Q: The target is the anaerobic ribonucleoside-triphosphate reductase activating protein from Gammaproteobacteria, and the binder is a nanobody.

Target sequence: MFNYLTPQVVLQEVPGEVSLLFTITGCALKCEGCHSPEIHDPNYGQPLTEADYIKWLDKYQALISCVVFFGGEWQSDQLIICLSIAKKRGLKTCLYTGKDKLSKPILAQLDYVKYGRWQPKLGGLDKATTNQRFVNVHTGELLNAKFQTH

Starting nanobody: QVQLVESGGGLVQPGGSLRLSCAASGFNINDVTMNWVRQPPGKGLEWVSAILPALDLIYYADSVEGRFTIIRDNDKKMVYLQMTSLKTEDTAVYYCARVEEVLRGALLENFTPEGQGTQVTVSS

Predicted starting complex, target first:
């Protein structure tokens, strides 16, 4: 069962979408320079039941176009269920992961994915130096440029 | 042509109040979701509040709920943000924005706020 932080509406994490962000706790990756170690505790936050997830989607359905998960791929069955529910509602889906690849069952539920662990020296998606890749899953297109121009 | 003009910002002490205004022209504010967003110093855009065209649905970010009130005045073509109990973390440039810019995929590629924004600074 996922533990999660209170969802937030975000405008920049998925280019072209108004997204409801679910941050999932319990990531086993120990990224260098992490200053929020409590997020790695799987008991931090609160349980995300399917009923609570549906209530969050119902609340925000008229405002959002996308659901984005920060983490959760380590509990793939639960992640797939949550992504599937969003897709059936006509919402786009996105996952931010520190991994460099994902299983095909997870990818089948995603419109977008951000790969790559946080590396402070390389910066995030807004930096040309980043190791992170934001990808349209359907086309294979790298979308990092959408974070770097204005 | 569409224009949004934000005003009402300023310097206030923690615990203070401000009322931000957004004057809209070139479209009917009753037909679209209107948002307040903000950009804190050195950070990306943060969503603050939305007011939908139907059924008076109003949404707030958790960080501002109970302290901020979004108001739409259709006769004056204005959207307001009444802010109370201000905190230093509320320091930002505040913008009003239409949701359709976001939903049509234009937000990040062409997200230039339609107005200049209004600066709110909360400092002792």
């Amino acid at each position: 069962m996922f533990n999660y932080l209170t969802p937030q509406v975000v405008l920049q994490e998925v280019p072209g979408e108004v997204s409801l962000l679910f941050t999932i706790t319990g990531c086993a990756l120990k990224c260098e320079g992490c200053h929020s170690p409590e997020i790695h505790d799987p008991n931090y936050g609160q349980p995300l039941t399917e009923a609570d997830y549906i209530k969050w989607l119902d609340k925000y359905q008229a405002l959002i176009s996308c659901v984005v998960f920060f983490g959760g791929e380590w509990q793939s069955d639960q992640l797939i269920i949550c992504l599937s529910i969003a897709k059936k509602r006509g919402l786009k889906t996105c996952l931010y992961t520190g991994k460099d690849k994902l299983s095909k069952p997870i990818l089948a539920q995603l419109d977008y994915v951000k790969y790559g662990r946080w590396q402070p020296k390389l910066g995030g998606l807004d930096k040309a130096t980043t190791n992170q890749r934001f990808v349209n899953v359907h086309t294979g297109e790298l979308l990092n440029a959408k974070f770097q121009t204005h | 042509q569409v224009q949004l003009v934000e005003s009402g910002g300023g310097l206030v002490q923690p615990g203070g109040s401000l009322r931000l205004s957004c004057a809209a022209s070139g479209f009917n504010i009753n037909d679209v979701t209107m948002n307040w967003v903000r950009q804190p110093p050195g950070k990306g855009l943060e969503w603050v509040s939305a007011i939908l065209p139907a059924l008076d649905l109003i949404y707030y970010a958790d960080s501002v709920e109970g302290r901020f009130t979004i108001i739409r005045d259709n006769d004056k073509k204005m959207v307001y943000l009444q802010m109370t109990s201000l905190k230093t973390e509320d320091t930002a440039v505040y913008y009003c924005a239409r949701v359709e810019e976001v939903l049509r995929g234009a937000l990040l590629e062409n997200f230039t706020p339609e107005g200049q924004g209004t600066q709110v600074t909360v400092s002792s």

How does this design sit?

A: The binder's Trp47 lies against target Val9, Leu11 and Leu63, its Val37 against Leu11, and its Leu52 against Ala62. Binder Tyr59 rests on target Tyr60 and Leu63 and hydrogen-bonds to the backbone of Lys59. Binder Leu45 makes a backbone hydrogen bond to target Gln12, and binder Glu109 meets target Lys146. Numbering is sequential along each chain and follows no antibody scheme. All structures and binding outcomes here are computed, with no measurements behind them.

Q: What happens on mutating binder Val102 to Gly?

A: Predicted binding is stronger, and this variant becomes the incumbent, the best design so far. Valine only grazes target Val18, and glycine has no lasting contact. The nanobody shifts, bringing its Phe111 onto target Leu11 while its Leu45 loses the bond to Gln12. A more flexible loop may permit this reseating.

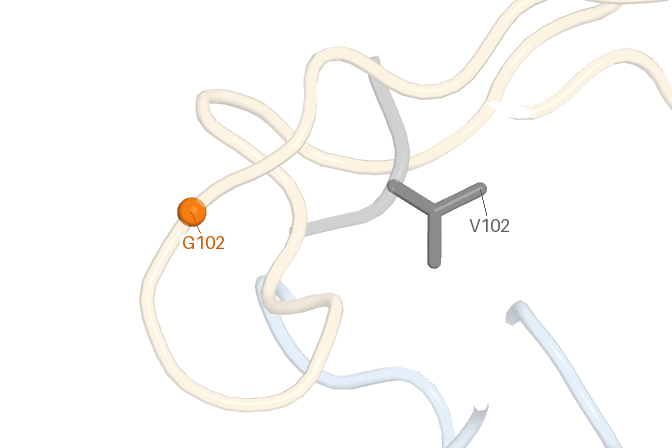
Val102 to Gly, with the old binder overlaid on the new pose; old side chains are gray, new ones orange, and target residues, when near enough to draw, blue. Dashes in these pictures mark polar contacts in a single prediction; some don't hold up in repeat predictions, and the text doesn't count them.

Q: And Tyr59 to Ala?

A: It scores below the incumbent and is dropped. Alanine lacks both the ring that covers target Tyr60 and Leu63 and the hydroxyl that reaches Lys59, and no reliable binding pose emerges.

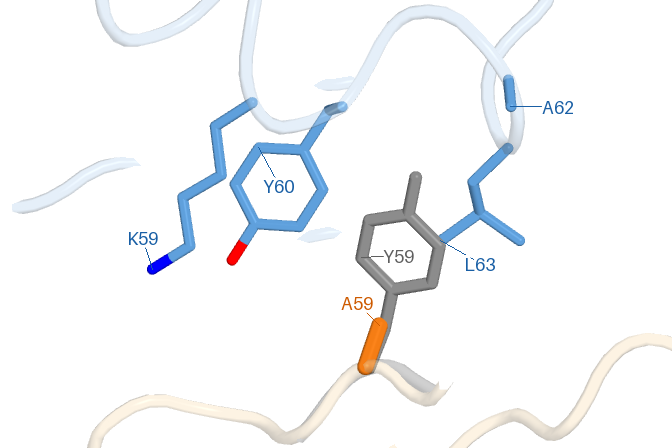
Tyr59 to Ala on the earlier pose, beside target Lys59, Tyr60 and Leu63.

Q: What about Arg104 to Phe with Gly105 to Met?

A: That is a large predicted loss. Arg104 leans on target Ser65, which Gly105 brushes, whereas the variant cannot be placed with confidence. Two bulky hydrophobic groups may suit this polar spot poorly, but their effects are not separated.

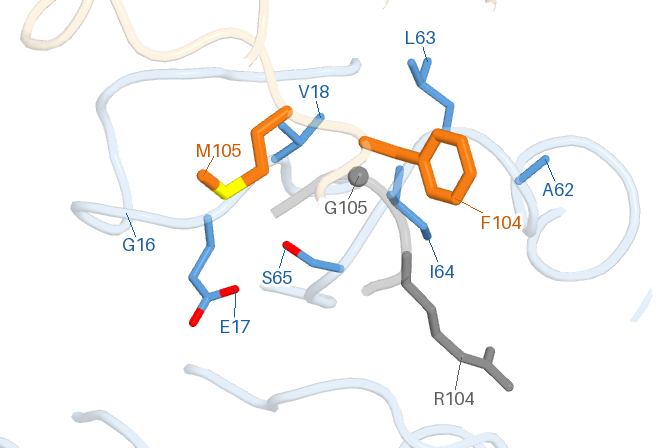
Arg104 to Phe and Gly105 to Met on the earlier pose, near target Val18, Ile64 and Ser65.

Q: Tyr59 to Asp with Arg104 to Asn?

A: Predicted binding is far weaker. Short polar groups replace the ring on target Tyr60 and Leu63 and the long chain reaching target Ser65, leaving the pose uncertain. Either mutation could be responsible.

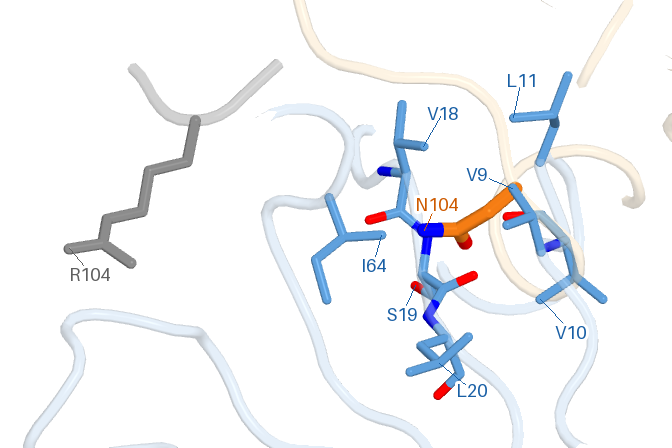
Arg104 to Asn on the earlier pose, near target Leu11, Val18 and Ile64.

Q: And Tyr59 to Asp alone?

A: It also scores far below the incumbent, again without a dependable pose, so this mutation suffices for a large loss. A charged carboxylate is probably costly to bury against target Tyr60 and Leu63.

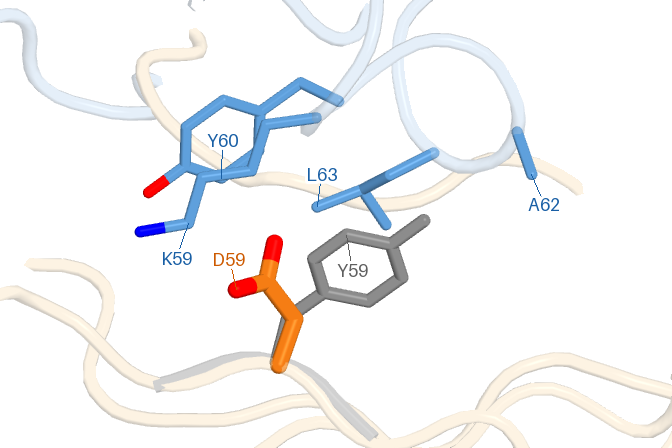
Tyr59 to Asp on the earlier pose, beside target Lys59, Tyr60 and Leu63.

Q: How do Ala50 to Trp, Leu103 to Tyr and Arg104 to Leu fare together?

A: The variant is expected to be a much weaker binder, and its placement is unresolved. In the incumbent, Ala50 just reaches target Leu63, Leu103 has no stable partner, and Arg104 meets target Ser65. Tryptophan may crowd the interface, though no mutation is isolated.

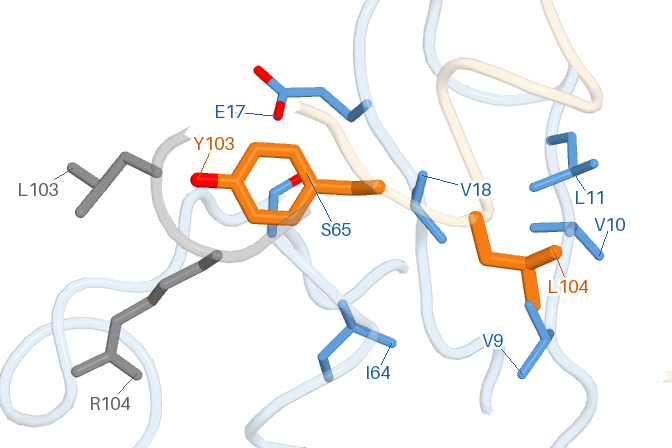
Arg104 to Leu and Leu103 to Tyr on the earlier pose, near target Leu11, Val18 and Ser65.

Q: What does Phe111 to Tyr do?

A: Predicted binding is about the same, so phenylalanine stays. The pose shifts and the ring loses its steady hold on target Leu11. The contacts do not explain why this costs so little.

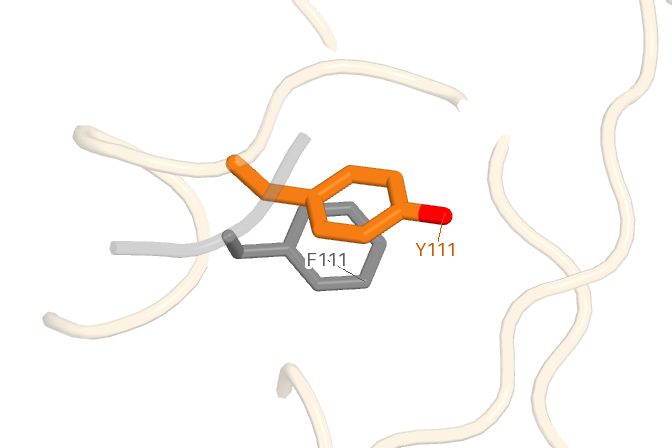
Phe111 to Tyr, with the old binder overlaid on the new pose.

Q: Gly105 to Leu?

A: It scores about level with the incumbent and is not kept. Glycine's faint touch on target Ser65 goes and leucine finds no regular partner, while binder Asn110 settles against target Lys146.

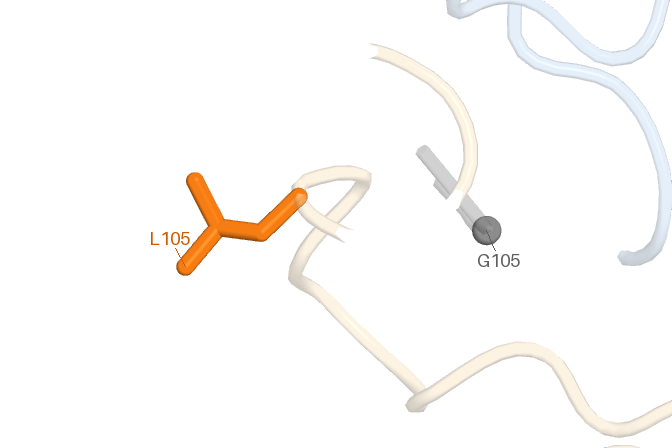
Gly105 to Leu, with the old binder overlaid on the new pose.

Q: What of Ala50 to Gly, Leu52 to Phe and Tyr59 to Leu?

A: They bring a large predicted loss, with no trustworthy pose. All three original residues touch target Leu63, Ala50 only lightly; Leu52 also covers target Ala62, and Tyr59 engages target Lys59 and Tyr60. Reshaping them together probably spoils the fit over this patch.

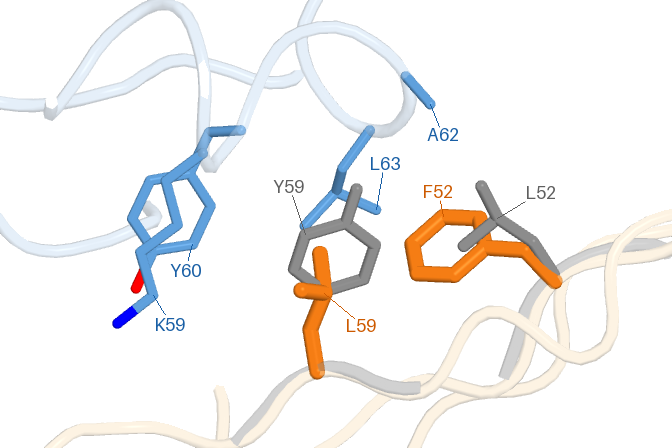
Tyr59 to Leu and Leu52 to Phe on the earlier pose, beside target Tyr60, Ala62 and Leu63.

Q: And Glu109 to Gly with Asn110 to Arg?

A: This variant is expected to be a stronger binder and becomes the incumbent. Previously, Glu109 only skims target Gly16, and Asn110 skims target Pro15, Gly16 and Lys146. Now Gly109 bonds backbone to backbone with Gly16, while Arg110 hydrogen-bonds to the backbone of target Gln12 and lies along Gln12, Phe147 and His150. Glycine plausibly lets the loop approach, and arginine supplies reach.

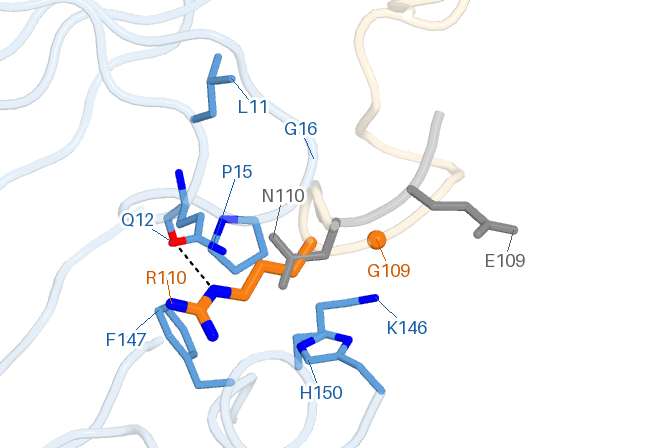
Asn110 to Arg and Glu109 to Gly, with target Gln12, Gly16, Phe147 and His150.

Q: Glu101 to Gly?

A: Predicted binding is essentially unchanged, and the incumbent stands. Neither residue holds a target contact, although binder Ala50 and Leu52 gain packing against target Leu63.

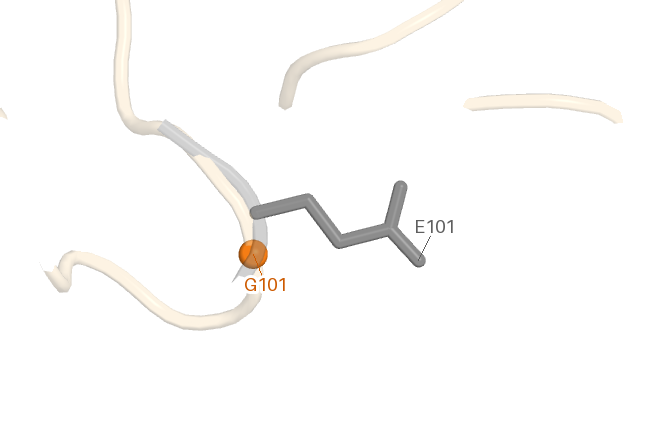
Glu101 to Gly, with no target residue near enough to draw.

Q: What about Arg110 to Gly?

A: Predicted binding is weaker. Arginine's contacts with target Gln12, Phe147 and His150 give way to glancing ones with Leu11 and Pro15. Binder Gly109 also loses its bond to target Gly16, suggesting that arginine anchors its neighbour.

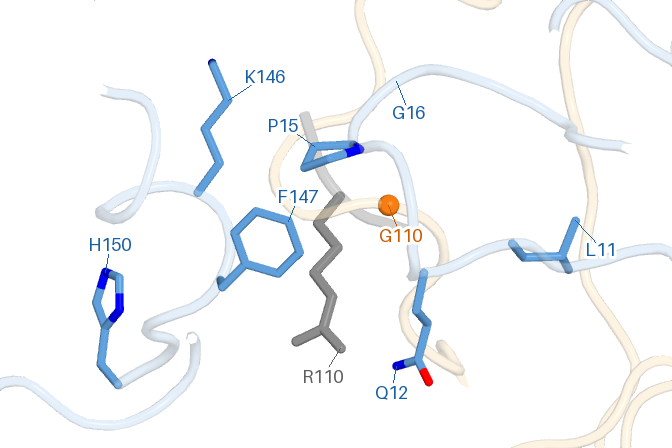
Arg110 to Gly, with target Leu11, Gln12, Pro15 and Phe147.

Q: And Arg110 to Gly together with Phe111 to Tyr?

A: The pair scores below the incumbent. Tyrosine keeps phenylalanine's packing on target Leu11 and its backbone bond to Gln12. But Gly110 merely brushes target Gln12 and Lys146, and the bond from Gly109 to target Gly16 disappears again.

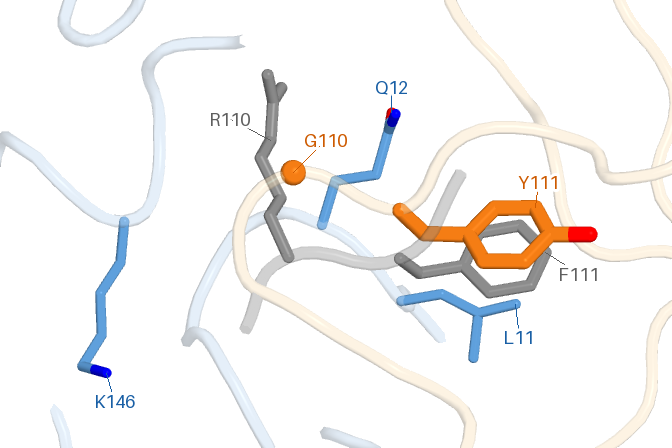
Arg110 to Gly and Phe111 to Tyr, with the old binder overlaid on the new pose, near target Leu11, Gln12 and Lys146.

Q: How about Glu101 to Gly, Phe111 to Tyr and Thr112 to Glu?

A: This is a predicted gain, and all three enter the incumbent. Position 101 still has no steady contact, Tyr111 retains the hold on target Leu11 and Gln12, and position 112 trades a light touch on target His150 for one on Gln12. The new interactions lie elsewhere: binder Ala50 meets target Leu63, binder Asp62 forms a salt bridge with target Lys59, and binder Arg104 bonds backbone to backbone with target Ala62. The first two mutations are each about neutral in earlier variants, but Glu112 never appears alone, so the credit stays with the combination.

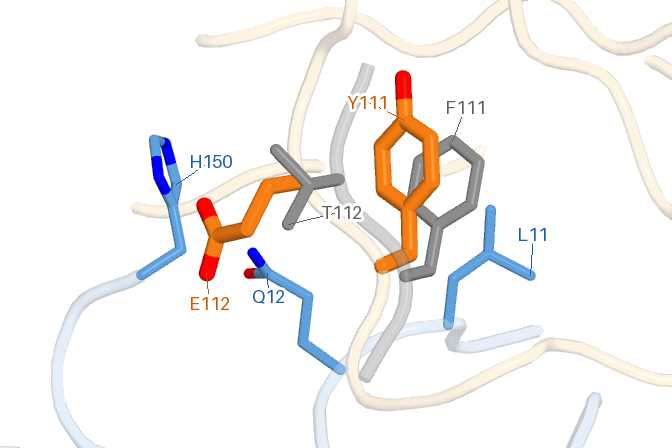
Phe111 to Tyr and Thr112 to Glu, with target Leu11, Gln12 and His150.

Q: Tyr59 to Met with Gly109 to Asn?

A: Predicted binding is much weaker, with no convincing pose. Methionine gives up the flat ring against target Tyr60 and Leu63, and asparagine may hinder the backbone's approach to target Gly16. Either could account for the loss.

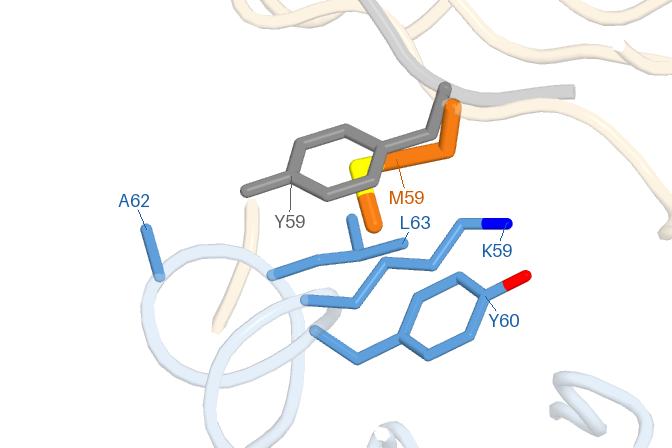
Tyr59 to Met, with target Lys59, Tyr60 and Leu63.

Q: Ala50 to Met with Arg110 to Tyr?

A: The variant scores far below the incumbent and has no well-defined placement. Methionine may be too large where alanine fits against target Leu63, and tyrosine may not reproduce arginine's bond to target Gln12 or its packing along Pro15 and Phe147.

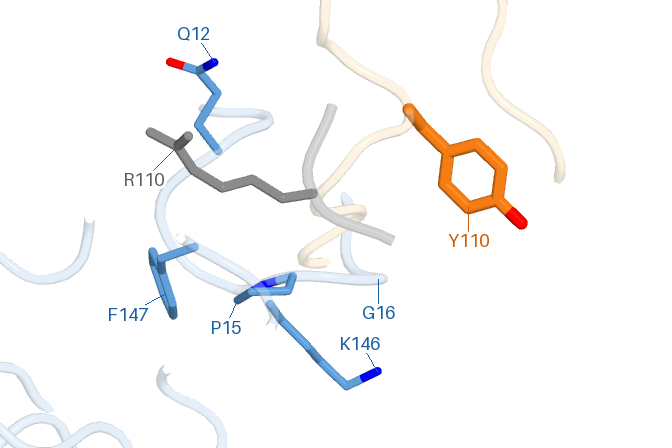
Arg110 to Tyr on the earlier pose, near target Gln12, Pro15 and Phe147.

Q: Which design is best overall?

A: The one carrying Gly101, Gly102, Gly109, Arg110, Tyr111 and Glu112. It is expected to be a far stronger binder than the start, and its interface is confidently predicted.

Final sequence: QVQLVESGGGLVQPGGSLRLSCAASGFNINDVTMNWVRQPPGKGLEWVSAILPALDLIYYADSVEGRFTIIRDNDKKMVYLQMTSLKTEDTAVYYCARVEGGLRGALLGRYEPEGQGTQVTVSS

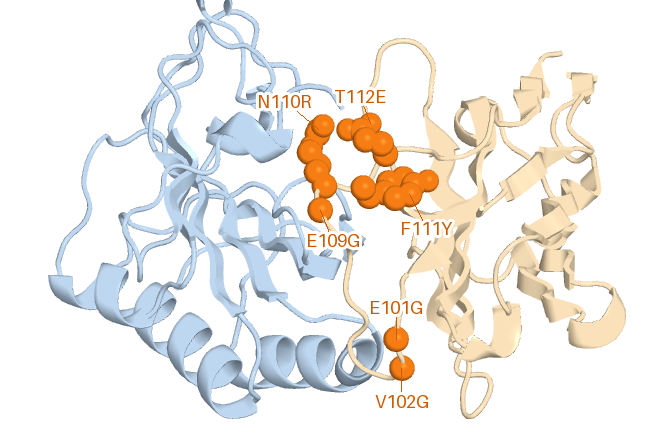
The final complex, with the target pale blue, the binder pale orange and side chains that differ from the start as orange spheres.

Q: What does this target want from a binder?

A: The predictions favor hydrophobic cover around target Leu63, supplied by binder Trp47, Leu52, a small Ala50 and an aromatic Tyr59. Nearby, the binder's acidic Asp62 and Glu65 pair with target Lys59, and its long Arg104 hydrogen-bonds to the target backbone at Gln61, Ala62 and Arg89.

Along the target loop from Leu11 to Gly16, they favor backbone hydrogen bonds from binder Leu107 and Gly109, arginine at 110, and either phenylalanine or tyrosine at 111. Glycine at 102 seems to help indirectly.

They disfavor a small or acidic residue at binder position 59 and glycine at 110. Bulk at 50 and replacements for Arg104 also look best avoided, though that evidence comes only from combined mutations.